# Side-chain substitutions in a minibinder against a *Vibrio mediterranei* DUF2913 protein

The starting design was a 66-residue minibinder of helices and strands. It had no reliably predicted position on its target, a DUF2913 family protein from *Vibrio mediterranei*. All structures and binding effects described here came from computation, and none was measured.

Target sequence, possibly a single domain of the protein: MKYTALQYWTAANELTTNAQLALMIAKPSRHLRAKYLAGFIKDRLSDTRFRPFKRDMKRLIAVYKRQPEFLHTELERIHEQCQHQRQNWSDADMLYQFFHYLAEHHDLSSSVDESADAPHILITKSERVQQSLPSNTDMVKPLVLWINQPQVVPPVFYGTASLFGFAVTCRYHNDTLFVRLSKESV

Starting binder sequence: MTVEELKEQLIEAVKEGKADKVTIYYDEDLSEEEVLELLSNPEVAKVLNVLFSKGAKADSFEFVPR

The two are predicted to dock like this:
């Protein structure tokens, strides 16, 4: 099965970013670090969101088995490569990939210029999209979205937007949740 | 409730390895906007990133007053 470069990047970037964060949170002793990272990768081998990166995940497990002391360094190398490769895509590419990610993995589909009746629908207007992305490449001002039925959605945005280079704020106005996406500061 | 208390609850969820149901206890007197402000903290966001990497979804979170 063939995957696009952006699909591969999305999986690689998420796995390596979250491995580093999990390591910073768990803080295993130095001699257990490689085992912790290998376990992190193994637990995600059958997760469909990482399928484009699965061959590399198996390669990383093989690194652990042969030379465990290099696993952390290899993960850091891949992460740094993902950060450099980010330049290959526009802000619009990242935004549309983020919407696809939310729809596929969090049941939050998006709609433009429509009032949606389905739960977890992200709504915006064509005028707002054009103002935010006038050339359909670079985000020049924040994009505002709203959600008709805003149950426990804010954690998803706060927990995933930075993977695609976006900062997020959420605010209620009456019974509507407003989500403001902006580019992360460099 | 403080950012540190929220962060500690989320860190415990990460350590337990349970991403399909994450219960967060909050002070009953907090408004929804106050809870959103706590969630907006960058350190909380980092822990949330890890939970979503473990398979958490929007409906995995349950907020229970205390």
């Amino acid at each position: 099965m063939k995957y696009t470069a952006l699909q591969y990047w999305t999986a690689a970037n998420e796995l390596t970013t979250n491995a580093q964060l999990a390591l910073m949170i768990a803080k295993p002793s130095r001699h257990l670090r490689a085992k912790y990272l290998a376990g992190f990768i193994k637990d995600r081998l059958s997760d469909t969101r990482f399928r484009p990166f699965k061959r590399d995940m198996k390669r990383l497990i093989a690194v652990y088995k042969r030379q465990p002391e290099f696993l952390h360094t290899e993960l850091e190398r891949i992460h740094e490569q993902c950060q450099h490769q980010r330049q290959n895509w526009s802000d619009a590419d990242m935004l549309y990939q983020f919407f696809h990610y939310l729809a596929e993995h969090h049941d939050l589909s998006s709609s433009v210029d429509e009032s949606a009746d389905a739960p977890h629908i992200l709504i915006t207007k064509s005028e707002r999209v054009q103002q935010s992305l006038p050339s359909n490449t670079d985000m020049v001002k924040p994009l505002v979205l709203w959600i008709n039925q805003p149950q426990v959605v804010p954690p998803v945005f706060y927990g995933t937007a930075s993977l695609f280079g976006f900062a997020v704020t959420c605010r209620y106005h009456n019974d509507t949740l407003f989500v403001r996406l902006s580019k992360e500061s460099v | 409730m403080t950012v540190e208390e929220l962060k500690e609850q989320l860190i415990e969820a990460v350590k337990e390895g349970k991403a399909d149901k994450v219960t967060i206890y909050y002070d009953e007197d907090l408004s929804e906007e106050e809870v959103l402000e706590l969630l907006s903290n960058p350190e909380v966001a980092k822990v949330l990133n890890v939970l979503f990497s473990k398979g958490a979804k929007a409906d995995s979170f349950e907020f229970v007053p205390r």

Each round altered the working design, meaning the best one so far, and was compared with it.

## Round 1: I11T and F63L

The substitutions I11T, in the binder's first helix, and F63L, in its second strand, left computed binding about the same. Both reduced hydrophobic bulk, but the binder's placement remained uncertain, and the starting design was retained.

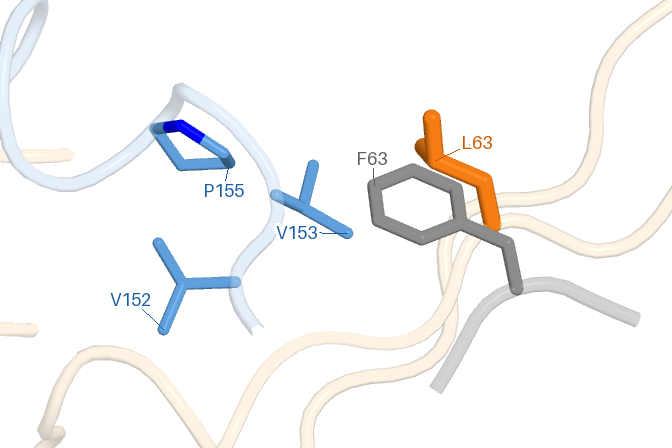
F63L near target Val152, Val153 and Pro155, with the old side chain gray, the new one orange and target residues blue. Only one of the repeated predictions is pictured each time, with dashes for its possible hydrogen bonds; the description keeps to bonds found in a majority of the models.

## Round 2: S53K and K54W

Pairing S53K with K54W in the third helix was predicted to be harmful. The pair enlarged neighboring side chains and shifted a positive charge by one position. Without a dependable pose, the loss could not be traced to any contact.

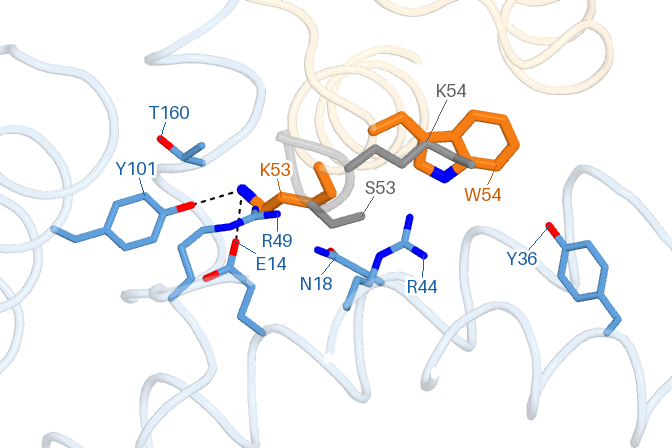
S53K and K54W with target residues including Glu14, Asn18, Arg44 and Arg49.

## Round 3: E32I and L39E

With E32I and L39E in the second helix, the modelled interaction got weaker. An acidic and a hydrophobic side chain effectively traded places, but neither design sat definitely enough on the target to show why this mattered.

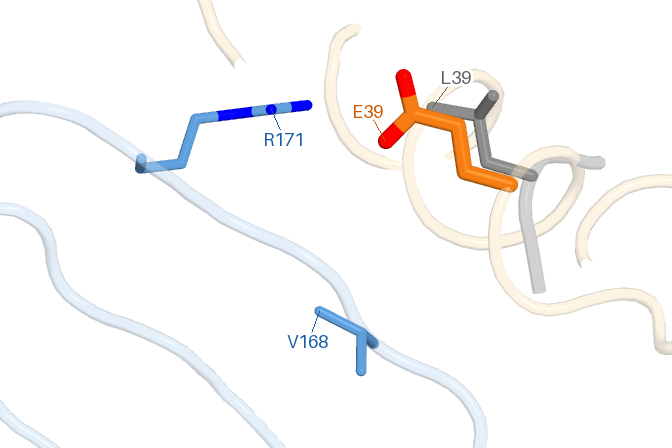
L39E with target Val168 and Arg171, the old binder superimposed on the new pose.

## Round 4: E33W

E33W, also in the second helix, made no appreciable difference to computed binding. A large aromatic ring in place of the acid did not settle the binder onto a site, and it was not kept.

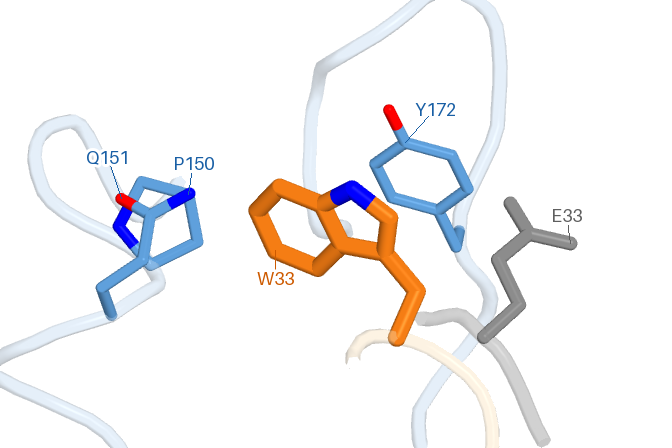
E33W with target Pro150, Gln151 and Tyr172, the old binder superimposed on the new pose.

## Round 5: E33D

E33D was predicted to be harmless but brought no gain. It preserved the negative charge on a shorter side chain, and the pose stayed unresolved. The starting sequence remained the working design.

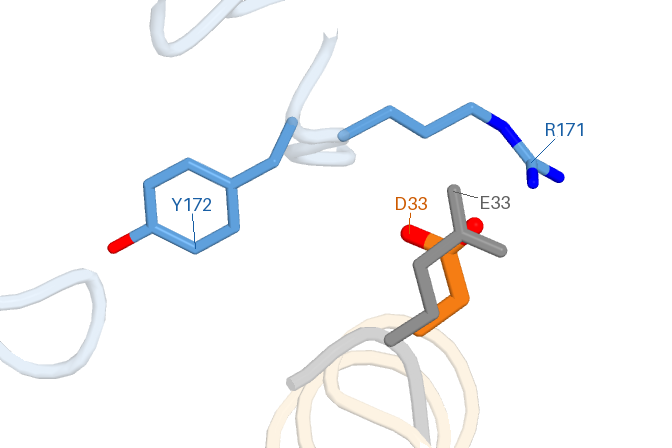
E33D beside target Arg171 and Tyr172.

## Round 6: F52I and S53N

After F52I and S53N in the third helix, computed binding went up sharply, and both entered the working design.

The binder now had a well-defined position. Its Ile52 lay against target Val156, Gly159 and Thr160. Its Asn53 rested on target Asn18 and Arg44 and hydrogen-bonded to the latter, while both new residues made backbone hydrogen bonds to target Arg49. Isoleucine may have fitted this patch of small helical residues better than a broad phenyl ring, although the round did not separate the two substitutions.

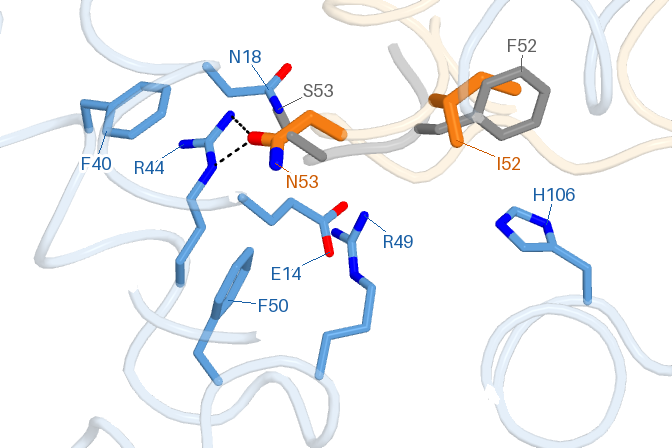
F52I and S53N among target residues including Asn18, Phe40, Arg44 and Arg49.

## Round 7: L48N and A58S

L48N in the third helix, together with A58S in a loop, made the modelled interaction much weaker. Binder Leu48 had covered target Pro155, while Ala58 had only grazed target Val152, Val153 and Val156. The variant could no longer be placed reliably. Both substitutions put polar groups where the binder had faced a nonpolar surface, a plausible cause of the loss.

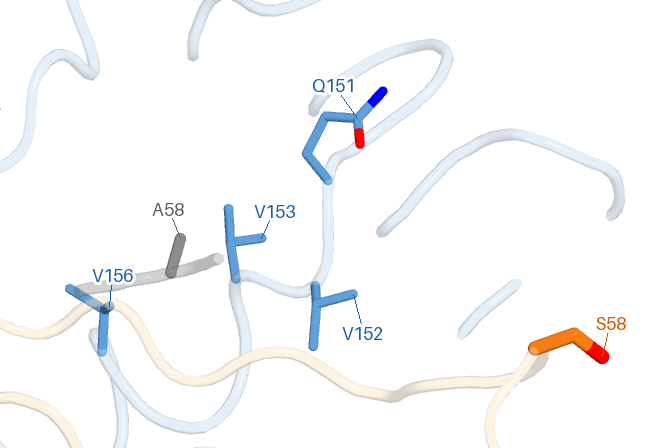
A58S with target Gln151, Val152, Val153 and Val156, the variant superimposed on the earlier design's pose.

## Round 8: V47I and N53H

Computed binding went down with the third-helix substitutions V47I and N53H. Binder Ile47 met target Ile25, as valine had. His53 kept the asparagine's partners, added a hydrogen bond to target Glu14 and reached Phe40 and Phe50.

Elsewhere, binder Leu39 gained target Pro154 and Pro155, binder Phe63 lost Pro155, and binder Lys54 approached the similarly charged target Arg44. Repulsion or shifted packing may have outweighed the added contacts.

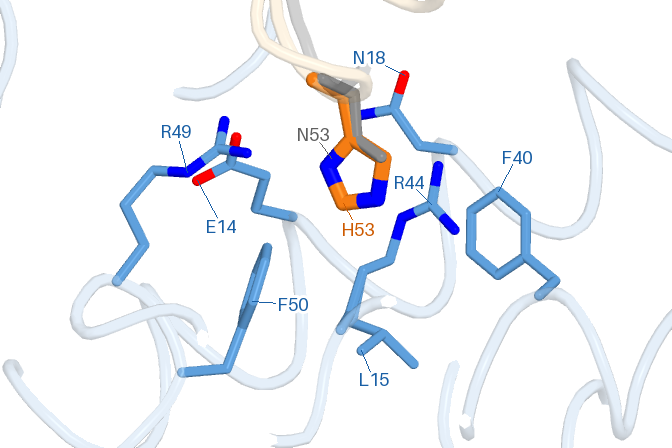
N53H among target residues including Glu14, Asn18, Phe40, Arg44 and Phe50.

## Round 9: S40I and N49S

The combination of S40I in the second helix and N49S in the third was predicted to be very harmful. Binder Ser40 had touched target Tyr158, and isoleucine extended to the strand residues Val168, Thr169 and Cys170 as well. Binder Ser49 preserved hydrogen bonds to target Asn18 and the Gly159 backbone but lost the asparagine's packing against Leu21 and Gly159. Binder Lys54 again neared target Arg44. This round alone could not assign the loss to either substitution.

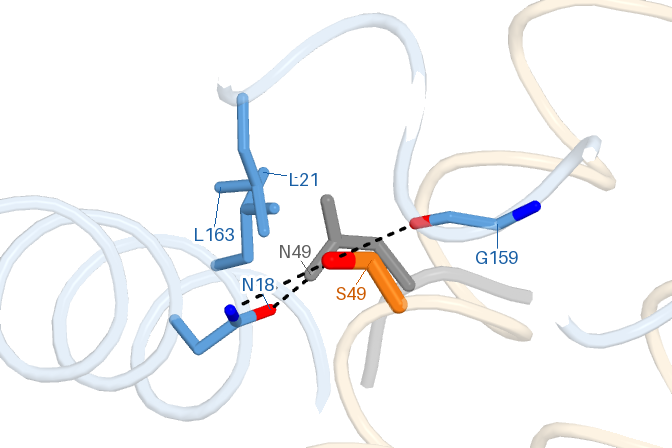
N49S with target Asn18, Leu21, Gly159 and Leu163.

## Round 10: K15A and E32Q

K15A in the first helix and E32Q in the second sent computed binding steeply down. Alanine gave up the lysine's marginal contact with target Ile25, while glutamine lay against target Tyr172 just as glutamate had. Each substitution removed a charge, but the small contact changes did not explain so large a loss.

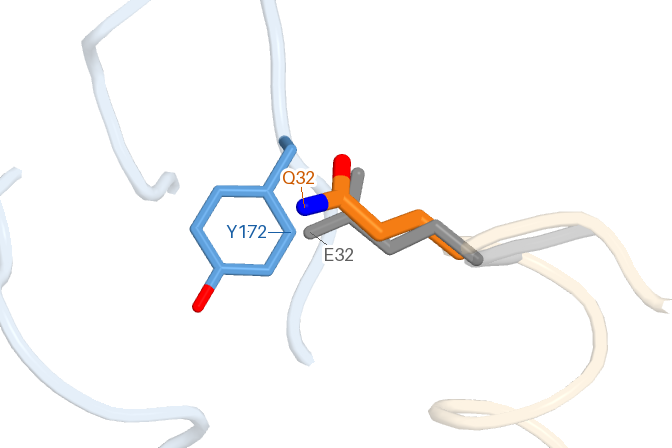
E32Q beside target Tyr172.

## Round 11: N49S

On its own, N49S was predicted to be helpful, and it joined the working design. Serine kept the hydrogen bonds to target Asn18 and the Gly159 backbone and stayed close against Gly159, giving up Leu21. Binder Glu33 also gained a hydrogen bond to the backbone of target Tyr172.

Glycine allows a close approach, so a smaller side chain making the same bonds may have fitted more easily. The result also implicated S40I, alone or in combination, in the loss in round 9.

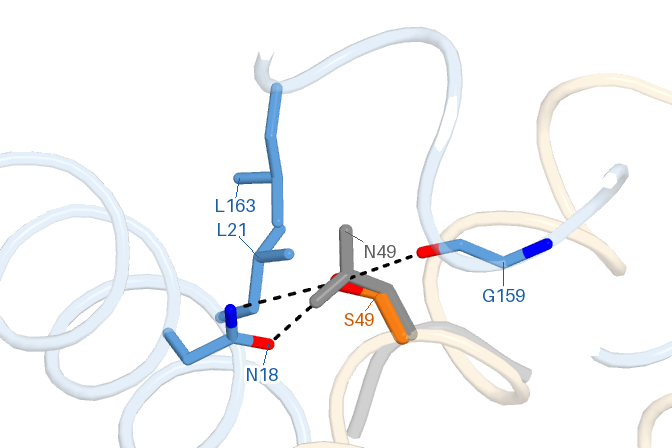
N49S amid target Asn18, Leu21, Gly159 and Leu163.

## Round 12: K54P

The modelled interaction got far weaker with K54P in the third helix. Proline removed the positive charge near target Arg44 and only brushed Arg49. New contacts formed, including a salt bridge from binder Lys57 to target Asp107, but binder Val50 lost its backbone bond to target Asn18 and its packing against Ile25, and binder Glu33 lost its bond to Tyr172. Proline lacks the backbone hydrogen that helices use for bonding and may have distorted this segment.

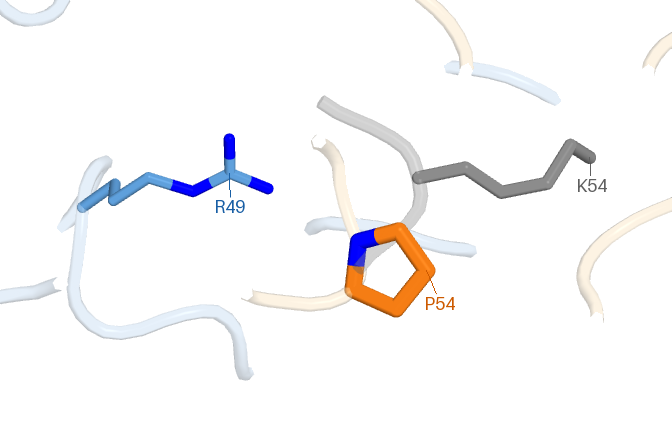
K54P with target Arg49, the old binder superimposed on the new pose.

## Round 13: V50D and K54D

V50D and K54D, both in the third helix, greatly lowered computed binding. No trustworthy pose remained. Binder Val50 had nestled against target Leu21, Ala22 and Ile25, where burying a carboxylate would probably be costly. Asp54 could in principle have attracted target Arg44, but its separate effect was unknown.

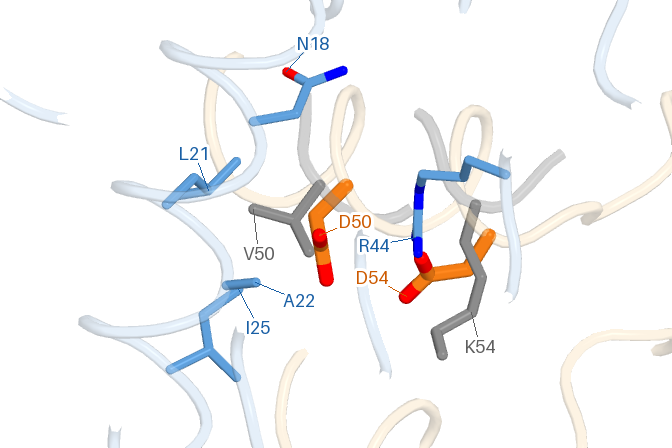
V50D and K54D with target Asn18, Leu21, Ala22, Ile25 and Arg44.

## Round 14: K15F

The first-helix substitution K15F was predicted to be strongly harmful. Lysine had skimmed target Ile25, whereas phenylalanine lay on Ala26. Binder Ala45 gained target Tyr158, but binder Glu33 lost its bond to target Tyr172, and binder Ala58 left Val153. Together with round 10, this suggested that Lys15 mattered beyond its direct contacts, perhaps through its charge.

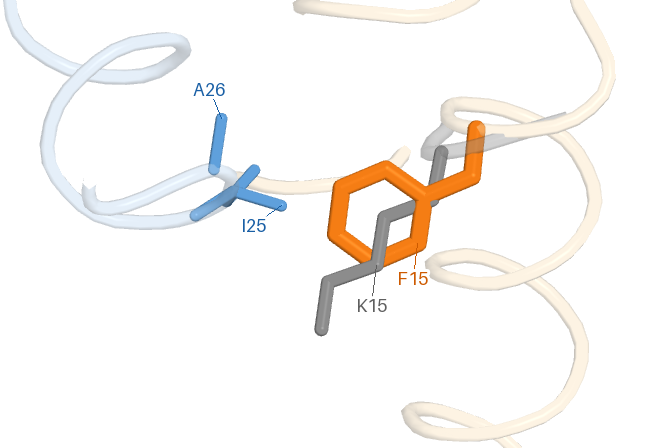
K15F beside target Ile25 and Ala26.

## Round 15: S49K and V50T

With S49K and V50T in the third helix, the modelled interaction became much weaker, and the binder's position was again uncertain. Lysine was probably too long for the space serine had occupied by target Asn18 and Gly159. Threonine resembles valine in shape but would bring a hydroxyl to target Leu21, Ala22 and Ile25. Either could have been responsible.

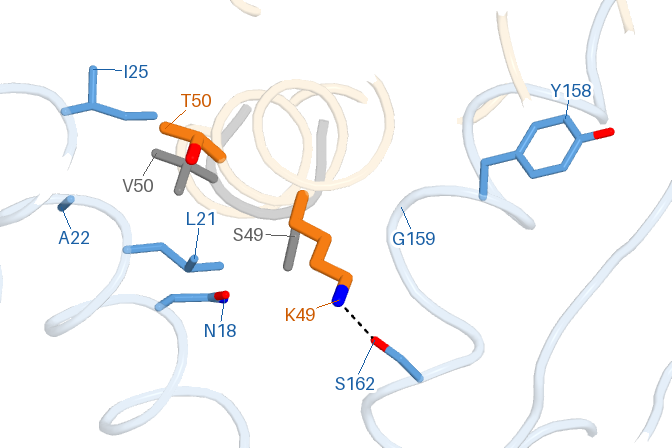
S49K and V50T with target residues including Asn18, Leu21, Ile25 and Gly159.

## Round 16: L39Q and N53S

L39Q in the second helix and N53S in the third raised computed binding, and both were carried forward. Binder Gln39 leaned on target Tyr158, as leucine had. Ser53 exchanged the asparagine's hydrogen bond to target Arg44 for bonds to Glu14 and Asn18, retaining the backbone bond to Arg49. Among other shifts, binder Lys54 gained packing against target Phe40, and binder Glu33 lost its bond to Tyr172.

The new hydrogen bonds may have contributed, though neither substitution was tested alone. Because serine was the original residue at position 53, F52I now appeared the likelier source of the gain in round 6.

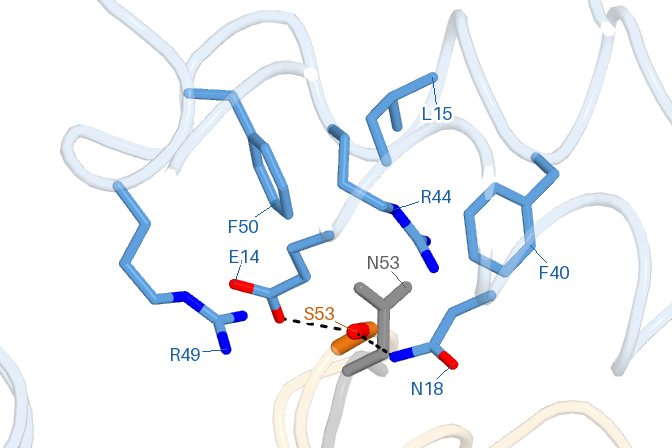
N53S among target residues including Glu14, Asn18, Arg44 and Arg49.

## Round 17: I52T

Computed binding fell a long way with I52T in the third helix. Threonine kept the backbone bond to target Arg49 but contacted Thr160 instead of Val156 and Gly159. Binder Ser53 lost its bond to target Glu14, and binder Ser49 and Val50 lost contacts with Asn18. A hydrogen bond from Ser53 to target Arg44 and a salt bridge from Lys54 to target Asp43 did not compensate, suggesting that nonpolar packing at position 52 helped seat the helix.

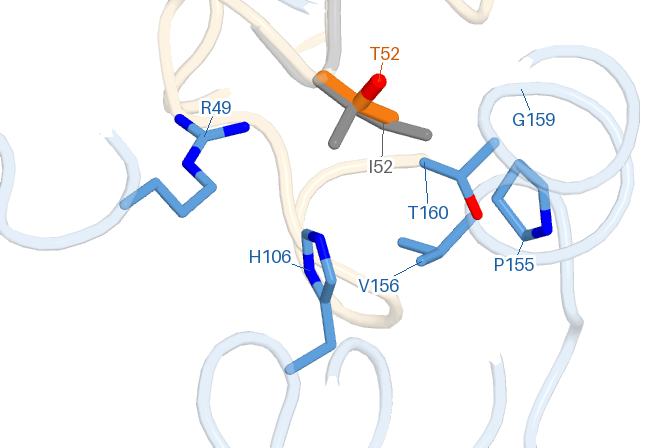
I52T with target residues including Arg49, Val156, Gly159 and Thr160.

## The final design and the target's preferences

The best design came from round 16 and differed from the start by L39Q, N49S and F52I. Its modelled interaction was far stronger than the starting design's, and its interface was predicted with confidence.

Final binder sequence: MTVEELKEQLIEAVKEGKADKVTIYYDEDLSEEEVLELQSNPEVAKVLSVLISKGAKADSFEFVPR

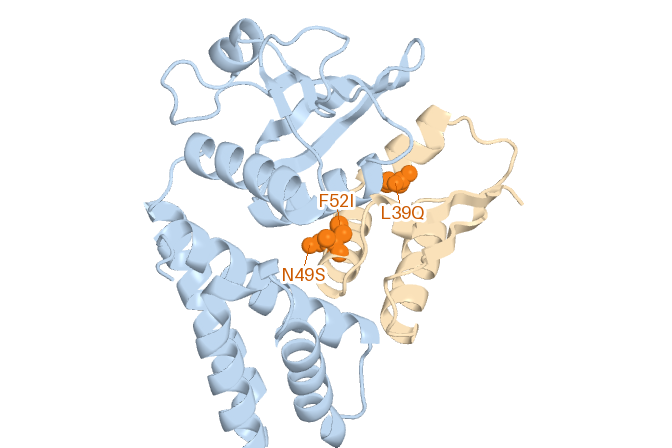
The whole final complex, with the target pale blue, the binder pale orange and side chains that differ from the start as orange spheres.

The predictions favored an interface centered on the binder's third helix, with aliphatic side chains facing nonpolar patches of the target: Ile52 on Val156 and Gly159, Leu48 on Pro155, Val50 on Leu21 and Ala22, and Val47 on Ile25. Among these, they favored small hydrogen-bonding residues, with binder Ser49 and Ser53 engaging target Asn18 and Ser53 also reaching Glu14. The evidence was most direct for Ser49 and Ile52, each examined by a single substitution.

On the flanks, binder Ile11, Val14 and Lys15 met target Ile25 and Ala26, binder Gln39 and Ser40 met Tyr158, and binder Glu33 and Leu36 met Tyr172. The predictions favored keeping lysine at binder position 15 and probably a small residue at 40. They disfavored threonine, and apparently phenylalanine, at 52, as well as proline at 54. Paired substitutions argued less directly against polar residues at 48 and 50 and bulky ones at 49 and 53. Larger side chains that reached more of the target did not reliably raise computed binding, and a compact fit with matching polarity was the better guide.